# A Nanobody on the Strand and Helix of a KEOPS Subunit

The surface covered by this binder has two parts. One is a β-strand with its adjoining loops, offering backbone for hydrogen bonding, an aromatic ring and several charged or polar side chains. The other is the face of a neighboring helix, lined with small residues and a few greasy ones. The target is a KEOPS complex subunit from the DPANN group of archaea, possibly one domain of it, and the binder is a nanobody. Structures and outcomes alike were computed; no measurement has confirmed which way any mutation moved binding.

Target sequence: MTETYTATISVKGDPEKLYECLAPEQVEYDRSSFNIKKIKDGLEFEITSKDATALRATLNAISQSLIIFEKAAKPERKTK

Starting nanobody: EVQLLESGGGLVQPGGSLRLSCAASGRNLIFYTRAWFRQAPGKERELVSEINMINDIKYADSVKGRFTISRDNSKNTLYLQMNSLKPEDTAVYYCNARLKRRSSVDDYWGQGTLVTVSS

A model of the two together, with the target as the first chain:
Amino acid sequence: MTETYTATISVKGDPEKLYECLAPEQVEYDRSSFNIKKIKDGLEFEITSKDATALRATLNAISQSLIIFEKAAKPERKTK
Amino acid sequence: EVQLLESGGGLVQPGGSLRLSCAASGRNLIFYTRAWFRQAPGKERELVSEINMINDIKYADSVKGRFTISRDNSKNTLYLQMNSLKPEDTAVYYCNARLKRRSSVDDYWGQGTLVTVSS
């Protein structure tokens, strides 16, 4: 029995800065993989996982990397 | 560009504990498989433990139950908690970060930190 769990994360914004910080064209592990593609207005992550736990962990890792990028890319303080 | 710097090594008595840290700079390593290796004098470098992006963890048989690998992605830092240390754990411990790409592998190493377990 083989189940495949997929997800797509789209990030609109500065694709060059996002791509530079995240770097890998494709990432593979035993239980999960994802591709990063530049699109016109941002990046797209295409995720494939062998089980739901691996999917959740992959989504969390991607989200955490985006949080780190967001803090590094925009150090200015927001005005009111 | 990526630099790994180990710390926390030192001299400790058998049965003691140490915590190794590996601070990374240059880029976040959240997608990387992070690992500790060690090399005792006259021996080949061996894997001690690794943790990948989805938190799958492996330990060498000789350290299972005594060592714990962990990481803090917000600090870009990898840890190794070493308990119940034995003289045979004496080695230089190296931090490693690896990312398998479609056609290549990123493979970064620290300079190492010495752990000596001796009376």
């Amino acid at each position: 029995m083989t189940e495949t769990y997929t997800a797509t994360i789209s990030v609109k914004g500065d694709p060059e800065k996002l791509y530079e910080c995240l770097a890998p064209e494709q990432v593979e592990y035993d239980r999960s993989s994802f591709n990063i593609k530049k699109i016109k207005d941002g990046l797209e992550f295409e995720i494939t996982s062998k089980d739901a736990t691996a999917l959740r962990a992959t989504l969390n890792a991607i989200s955490q990397s985006l949080i780190i990028f967001e803090k590094a890319a925009k150090p200015e303080r927001k005005t009111k | 560009e990526v630099q790994l710097l180990e710390s926390g090594g030192g001299l400790v008595q058998p049965g003691g504990s140490l915590r190794l840290s590996c601070a990374a700079s240059g880029r976040n390593l959240i997608f990387y498989t992070r690992a500790w290796f060690r090399q005792a004098p006259g021996k080949e470098r061996e894997l001690v433990s690794e943790i990948n992006m989805i938190n799958d963890i492996k330990y060498a048989d000789s350290v299972k139950g005594r060592f714990t690998i962990s990481r803090d992605n917000s600090k870009n830092t990898l840890y190794l908690q070493m308990n119940s240390l034995k003289p045979e754990d004496t080695a230089v411990y190296y931090c490693n970060a690896r990312l398998k790409r479609r056609s290549s592998v990123d493979d970064y190493w620290g300079q190492g930190t010495l752990v000596t377990v001796s009376s």

Residues are numbered sequentially along each chain as shown, not by an antibody scheme.

In the starting model, F31 and I30 of CDR1 lay against the target's helix around A61 and S65. In CDR2, M53 sat between strand residues Y29 and F34 and helix residues T58 and A61, while I54 and D56 met R31. CDR3 ran along P24 to E28: L99 and R101 on P24, R102 on Q26, and K100 in a salt bridge with E28. Framework residue N73 bonded to Q64. This design was the first incumbent, the best design so far against which each trial was compared.

## 1. R101K

For binding to the target, R101K was predicted to be neutral, and the incumbent stayed. R101, in CDR3, had packed on the target's P24. K101 left that contact and only grazed Q26. Both side chains are long and positively charged, which may be why the exchange cost little.

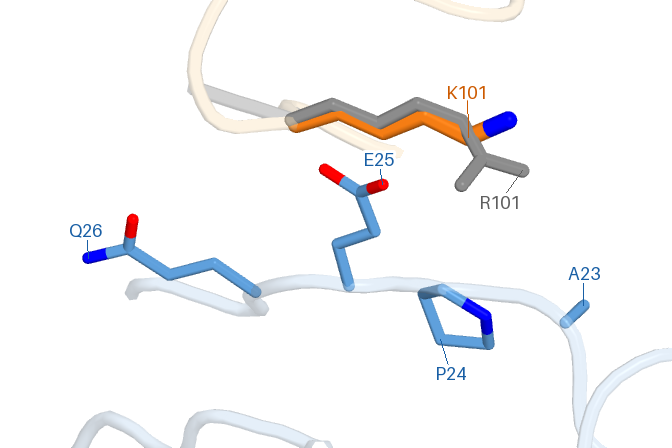
Close-up of R101K, with the old side chain in gray, the new one in orange and target residues A23, P24, E25 and Q26 in blue. The close-ups each come from a single predicted structure, whose polar contacts are dashed; the text counts only contacts that most of the models share.

## 2. M53N

Set against the incumbent, the M53N variant was predicted to be far inferior in binding, and it was dropped. M53, in CDR2, had nestled among Y29, F34, T58 and A61 of the target. The model could not place N53 reliably. A short, polar amide is probably a poor substitute for a long, greasy side chain in this largely nonpolar setting.

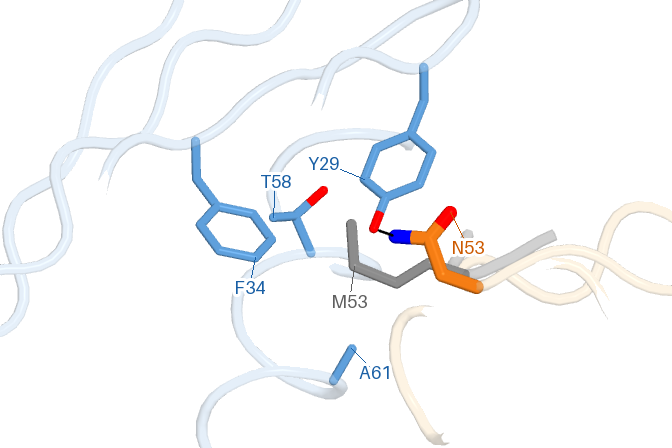
Close-up of M53N beside target residues Y29, F34, T58 and A61.

## 3. D56F+L99A+K100R

Binding strength for the D56F+L99A+K100R variant was predicted to be lower than for the incumbent, which was retained. D56 in CDR2 had formed a salt bridge with the target's R31; in CDR3, L99 had packed on P24 and V27, and K100 had paired with E28. None of the three replacements settled into a dependable position. Phenylalanine cannot supply the charge of D56, and alanine offers less greasy surface than leucine, but the trial does not show which mutation mattered.

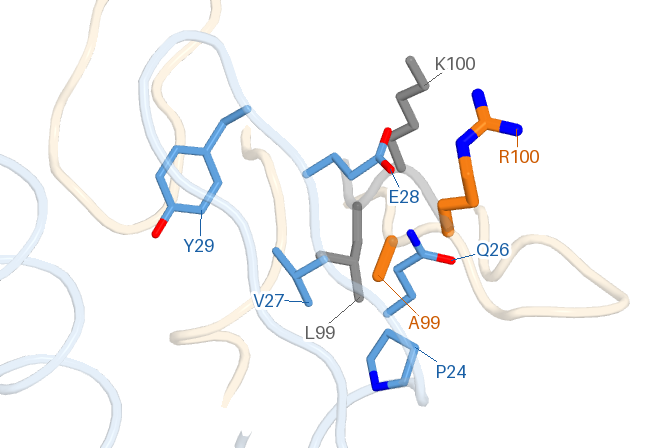
Close-up of L99A and K100R with target residues P24, Q26, V27, E28 and Y29.

## 4. F31L

For binding to the target, F31L was predicted to be detrimental, so the incumbent remained. F31, in CDR1, had packed on F34, A61, I62 and S65 while its backbone bonded to Y29. L31 kept the backbone bond and the contacts with F34 and A61, and added P24, but lost I62 and S65. Nearby, I30 reached I68, N52 reached Y29 and I54 reached T58. These gains did not rescue the prediction, perhaps because leucine lacks the broad aromatic ring.

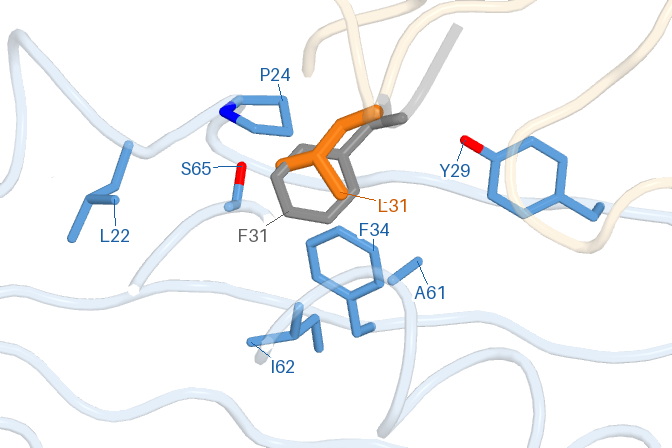
Close-up of F31L with target residues L22, P24, Y29, F34, A61, I62 and S65.

## 5. F31L+D56Q+R102Q

The F31L+D56Q+R102Q variant, set against the incumbent, was predicted to be far inferior in binding and was not carried forward. It changed the CDR1 aromatic on the helix, the CDR2 partner of R31 and the CDR3 arginine that bonded to Q26. All three new side chains were left without a trustworthy placement. Glutamine at 56 is uncharged and cannot restore the salt bridge, though the separate costs remain unknown.

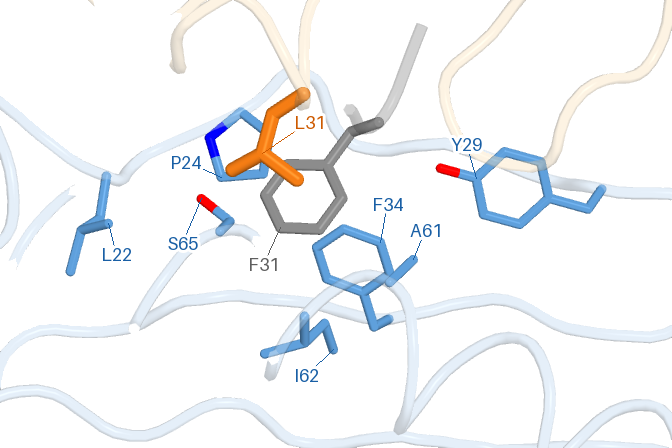
Close-up of F31L in the triple variant, with target residues L22, P24, Y29, F34, A61, I62 and S65.

## 6. R102G

Binding strength for the R102G variant was predicted to be level with the incumbent, which kept its place. R102, in CDR3, had packed on and hydrogen-bonded to the target's Q26. G102, with no side chain to offer, made only a slight contact there, while N52 of the binder gained packing on Y29. The arginine's contacts with Q26 may therefore have contributed little overall.

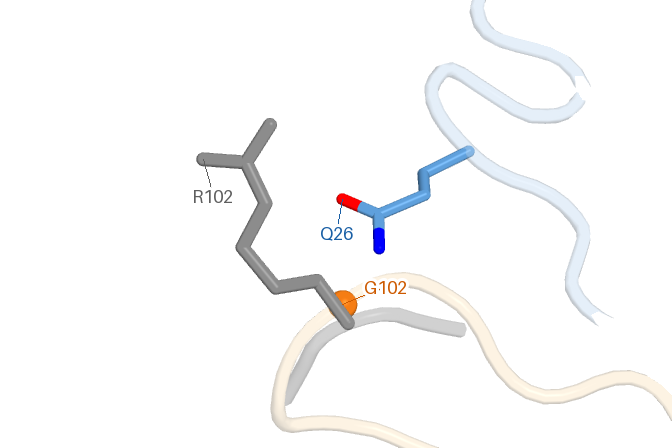
Close-up of R102G beside target residue Q26.

## 7. I54L

For binding to the target, I54L was predicted to be beneficial, and the variant became the new incumbent. I54, in CDR2, had packed on R31 and A57. L54 held both and added S32. Elsewhere, T33 gained hydrogen bonds to Y29 through both its backbone and its side chain, and N52 packed on Y29; N73 lost its packing on Q64. Leucine is as greasy as isoleucine but differently branched, which may have suited this spot between strand and helix better.

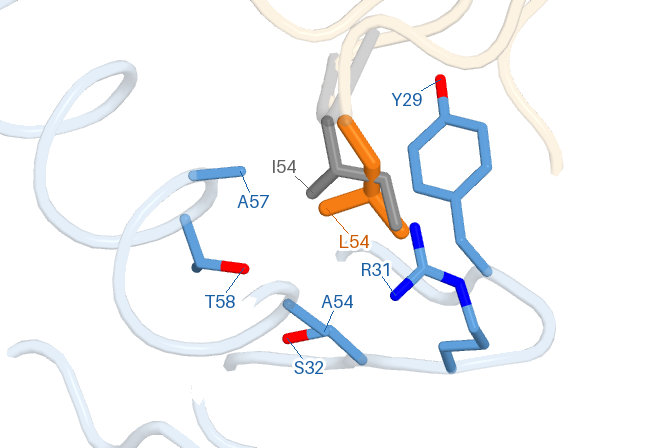
Close-up of I54L with target residues Y29, R31, S32, A54, A57 and T58.

## 8. R102N

Set against the incumbent, now carrying L54, the R102N variant was predicted to be inferior in binding and was set aside. N102 still hydrogen-bonded to Q26 and packed on it, and N73 regained its packing on Q64. However, both T33 bonds to Y29 disappeared. The local contacts do not explain the loss, especially as glycine at this position had been neutral in the earlier background.

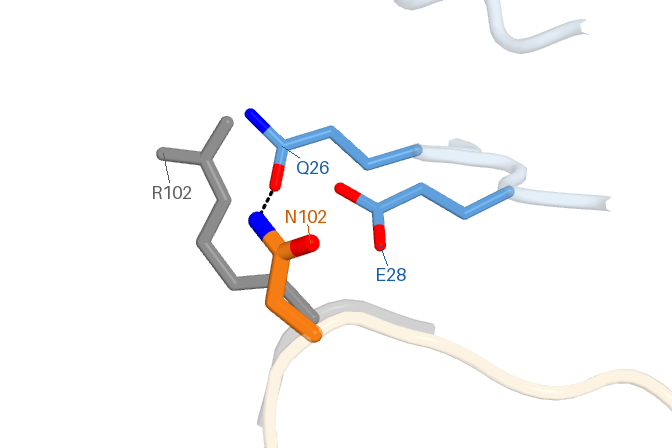
Close-up of R102N with target residues Q26 and E28.

## 9. N28P

Binding strength for the N28P variant was predicted to be much lower than for the incumbent, which stayed in place. N28, in CDR1, had packed on I68 of the target's helix, and P28 did the same. I30 also reached I68, N73 packed on Q64, and the side chain of R101 bonded to the backbone of A23. Against these gains, T33 lost both bonds to Y29. Proline restricts the backbone, so it may have disturbed the loop.

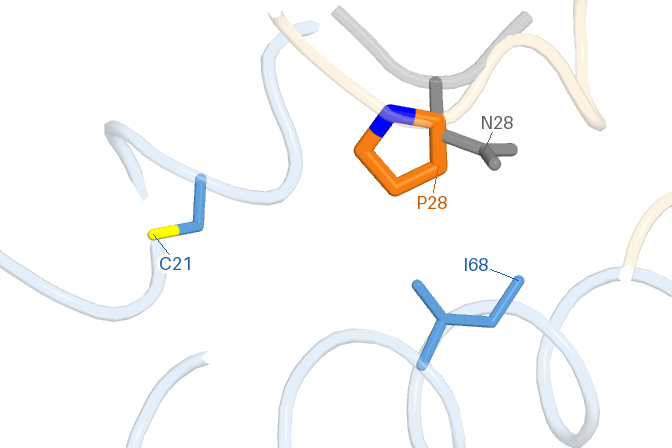
Close-up of N28P with target residues C21 and I68.

## 10. Y32D+N52G+L54T

For binding to the target, Y32D+N52G+L54T was predicted to be strongly detrimental, and the incumbent was kept. Y32 in CDR1 had only brushed Y29, whereas N52 and L54 in CDR2 had packed on Y29 and on R31, S32 and A57. D32 and G52 made no lasting contact, and T54 kept only A57. T33 lost its bonds to Y29, although I30 gained I68 and R102 gained a bond to N35. Less side-chain surface in CDR2 is a plausible cause, but the mutations were not separated.

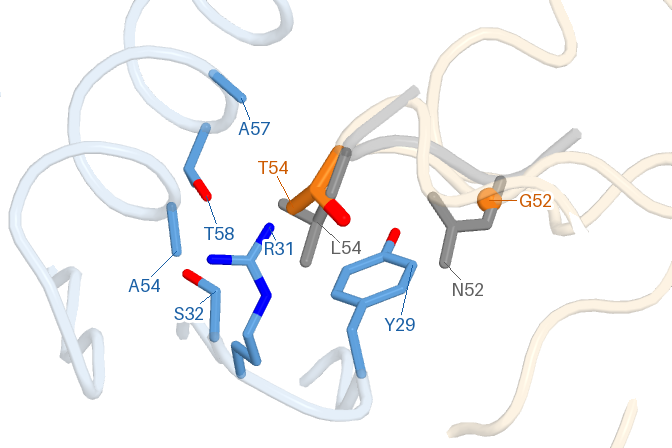
Close-up of N52G and L54T with target residues Y29, R31, S32, A54, A57 and T58.

## 11. N28P+T33S+R98K

The N28P+T33S+R98K variant, set against the incumbent, was predicted to be far inferior in binding and went no further. P28 again packed on I68. S33 in CDR1 merely skimmed Y29, where T33 had made two hydrogen bonds, and K98 in CDR3 lost the faint touch that R98 had made on Y29. N28P alone had already been predicted to be very harmful, so the other two mutations cannot be judged here.

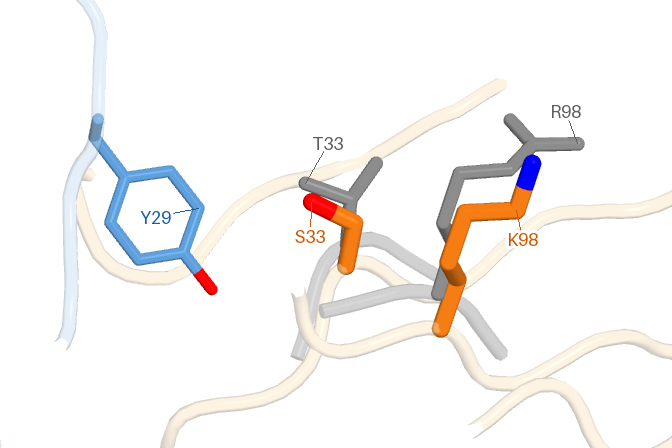
Close-up of T33S and R98K beside target residue Y29.

## 12. N28M+N52F+R101F

Binding strength for the N28M+N52F+R101F variant was predicted to be much lower than for the incumbent, which was retained. The original residues had packed on I68, Y29 and P24 respectively. None of the larger, greasier replacements at 28 and 52, nor the aromatic at 101, was placed with confidence. Exchanging polar or charged residues for greasy ones did not help as a set, but no single culprit can be named.

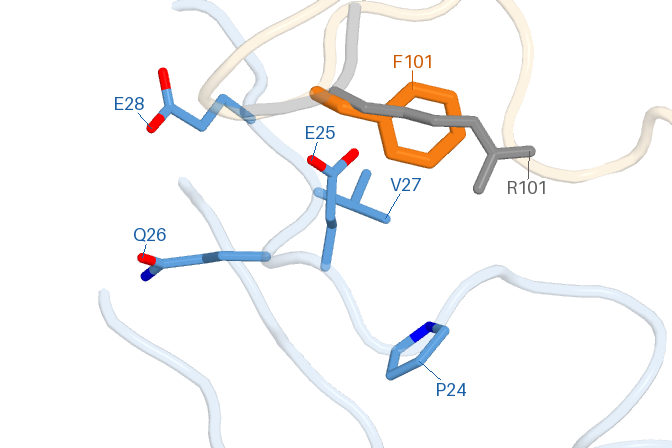
Close-up of R101F with target residues P24, E25, Q26, V27 and E28.

## 13. N28T+R98K+S103D

For binding to the target, N28T+R98K+S103D was predicted to be detrimental, leaving the incumbent unchanged. T28 made only marginal contact with C21 and I68, where N28 had packed on I68. K98 lost the slight touch on Y29, and position 103 in CDR3 had no steady contact before or after. The weaker hold at 28 may have played a part, but the blame cannot be assigned.

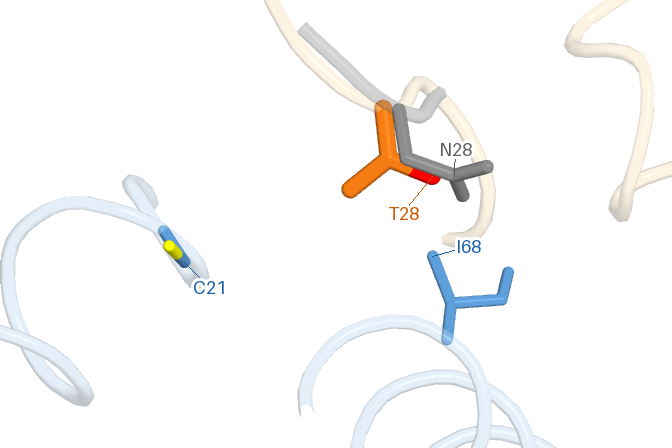
Close-up of N28T with target residues C21 and I68.

## 14. M53Q

Set against the incumbent, the M53Q variant was predicted to be far inferior in binding and was rejected. M53 now packed on V27 as well as Y29, F34, T58 and A61. Q53 had no reliable position. Glutamine is close to methionine in length, so its polarity is the likelier problem, which also fits the result for asparagine.

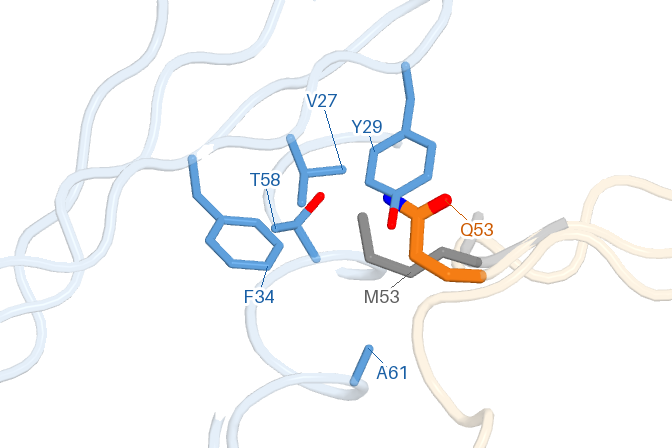
Close-up of M53Q with target residues V27, Y29, F34, T58 and A61.

## 15. F31Y+Y32V+L54F

Binding strength for the F31Y+Y32V+L54F variant was predicted to be much lower than for the incumbent, which held. Y31 bonded to S65 but lost I62, and its backbone bonded to Q26 instead of Y29. V32 just met Q26. F54 spread over Y29, D30, R31, S32, A54 and A57. R27 paired with E25 and N73 packed on Q64, yet T33 lost both bonds to Y29, N52 lost its packing there, and D56 came near the like-charged D30. More contact at 54 evidently did not ensure a better prediction.

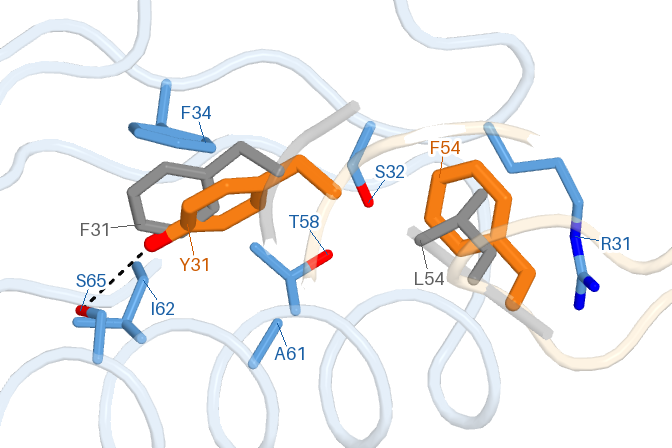
Close-up of F31Y and L54F with target residues R31, S32, F34, T58, A61, I62 and S65.

## 16. L99V+R101G+S103D

For binding to the target, L99V+R101G+S103D was predicted to be beneficial, and the variant became the incumbent. V99 kept the packing on P24 and V27 that L99 had made. G101 gave up P24 for a glancing touch on Q26 and E28, and D103, like S103, had no steady contact. Y32 now packed on P24, K100 formed a backbone-to-backbone hydrogen bond with E28, and F31 lost P24. Valine is smaller than leucine but still greasy, which may explain why its contact survived; the gain belongs to the trio.

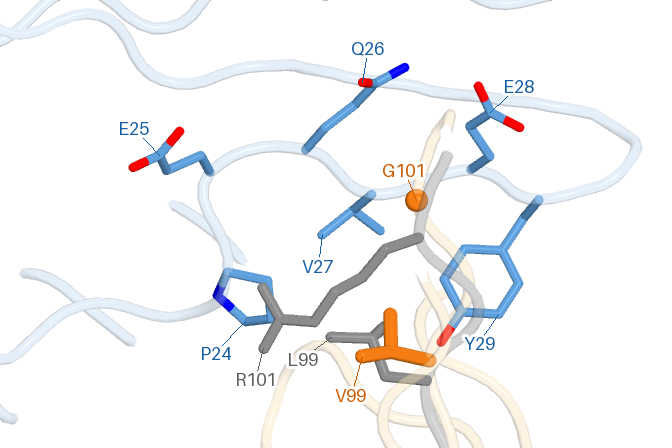
Close-up of L99V and R101G with target residues P24, E25, Q26, V27, E28 and Y29.

## What this target wants from a binder

The design from trial 16 was the overall best, predicted to bind far better than the start, with moderate confidence in its modelled interface. It carried I54L, L99V, R101G and S103D.

Final nanobody: EVQLLESGGGLVQPGGSLRLSCAASGRNLIFYTRAWFRQAPGKERELVSEINMLNDIKYADSVKGRFTISRDNSKNTLYLQMNSLKPEDTAVYYCNARVKGRDSVDDYWGQGTLVTVSS

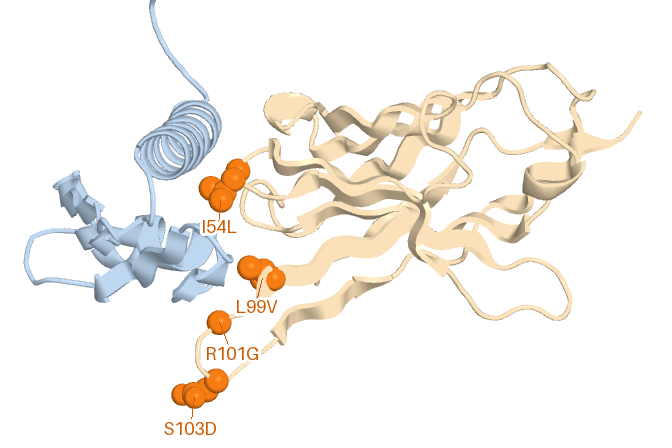
The whole final complex, with the target in pale blue, the binder in pale orange and the side chains that differ from the start as orange spheres.

The predictions favored a greasy core. Position 53 called most clearly for methionine between strand and helix, since both polar amides were predicted to be very harmful. Position 31 favored phenylalanine: leucine alone was worse, and tyrosine failed only in company. At 54, leucine improved on isoleucine, while threonine and phenylalanine appeared only in losing combinations.

Around that core, the target's strand favored hydrogen bonding. T33 bonded to Y29 in the best model, and K100 met E28 through its backbone. An acid at 56 suited R31, though its replacements were never tested alone. Asparagine at 28 was worth keeping, with proline the clearest substitution to avoid.

CDR3 was more tolerant in places. Position 99 appeared to want a modest greasy side chain on P24 and V27, with valine in the winning trio and alanine in a losing one. Position 101 did not need its arginine, as lysine was neutral and glycine was part of the gain. At 102, glycine was neutral but asparagine worse, so a contact with Q26 was no guarantee. Aspartate at 103 appeared in both a losing and a winning trio, leaving its own effect open.

The predictions therefore advise against polar side chains at 53, a smaller aliphatic one at 31 and proline at 28, and against judging a mutation by its number of contacts alone.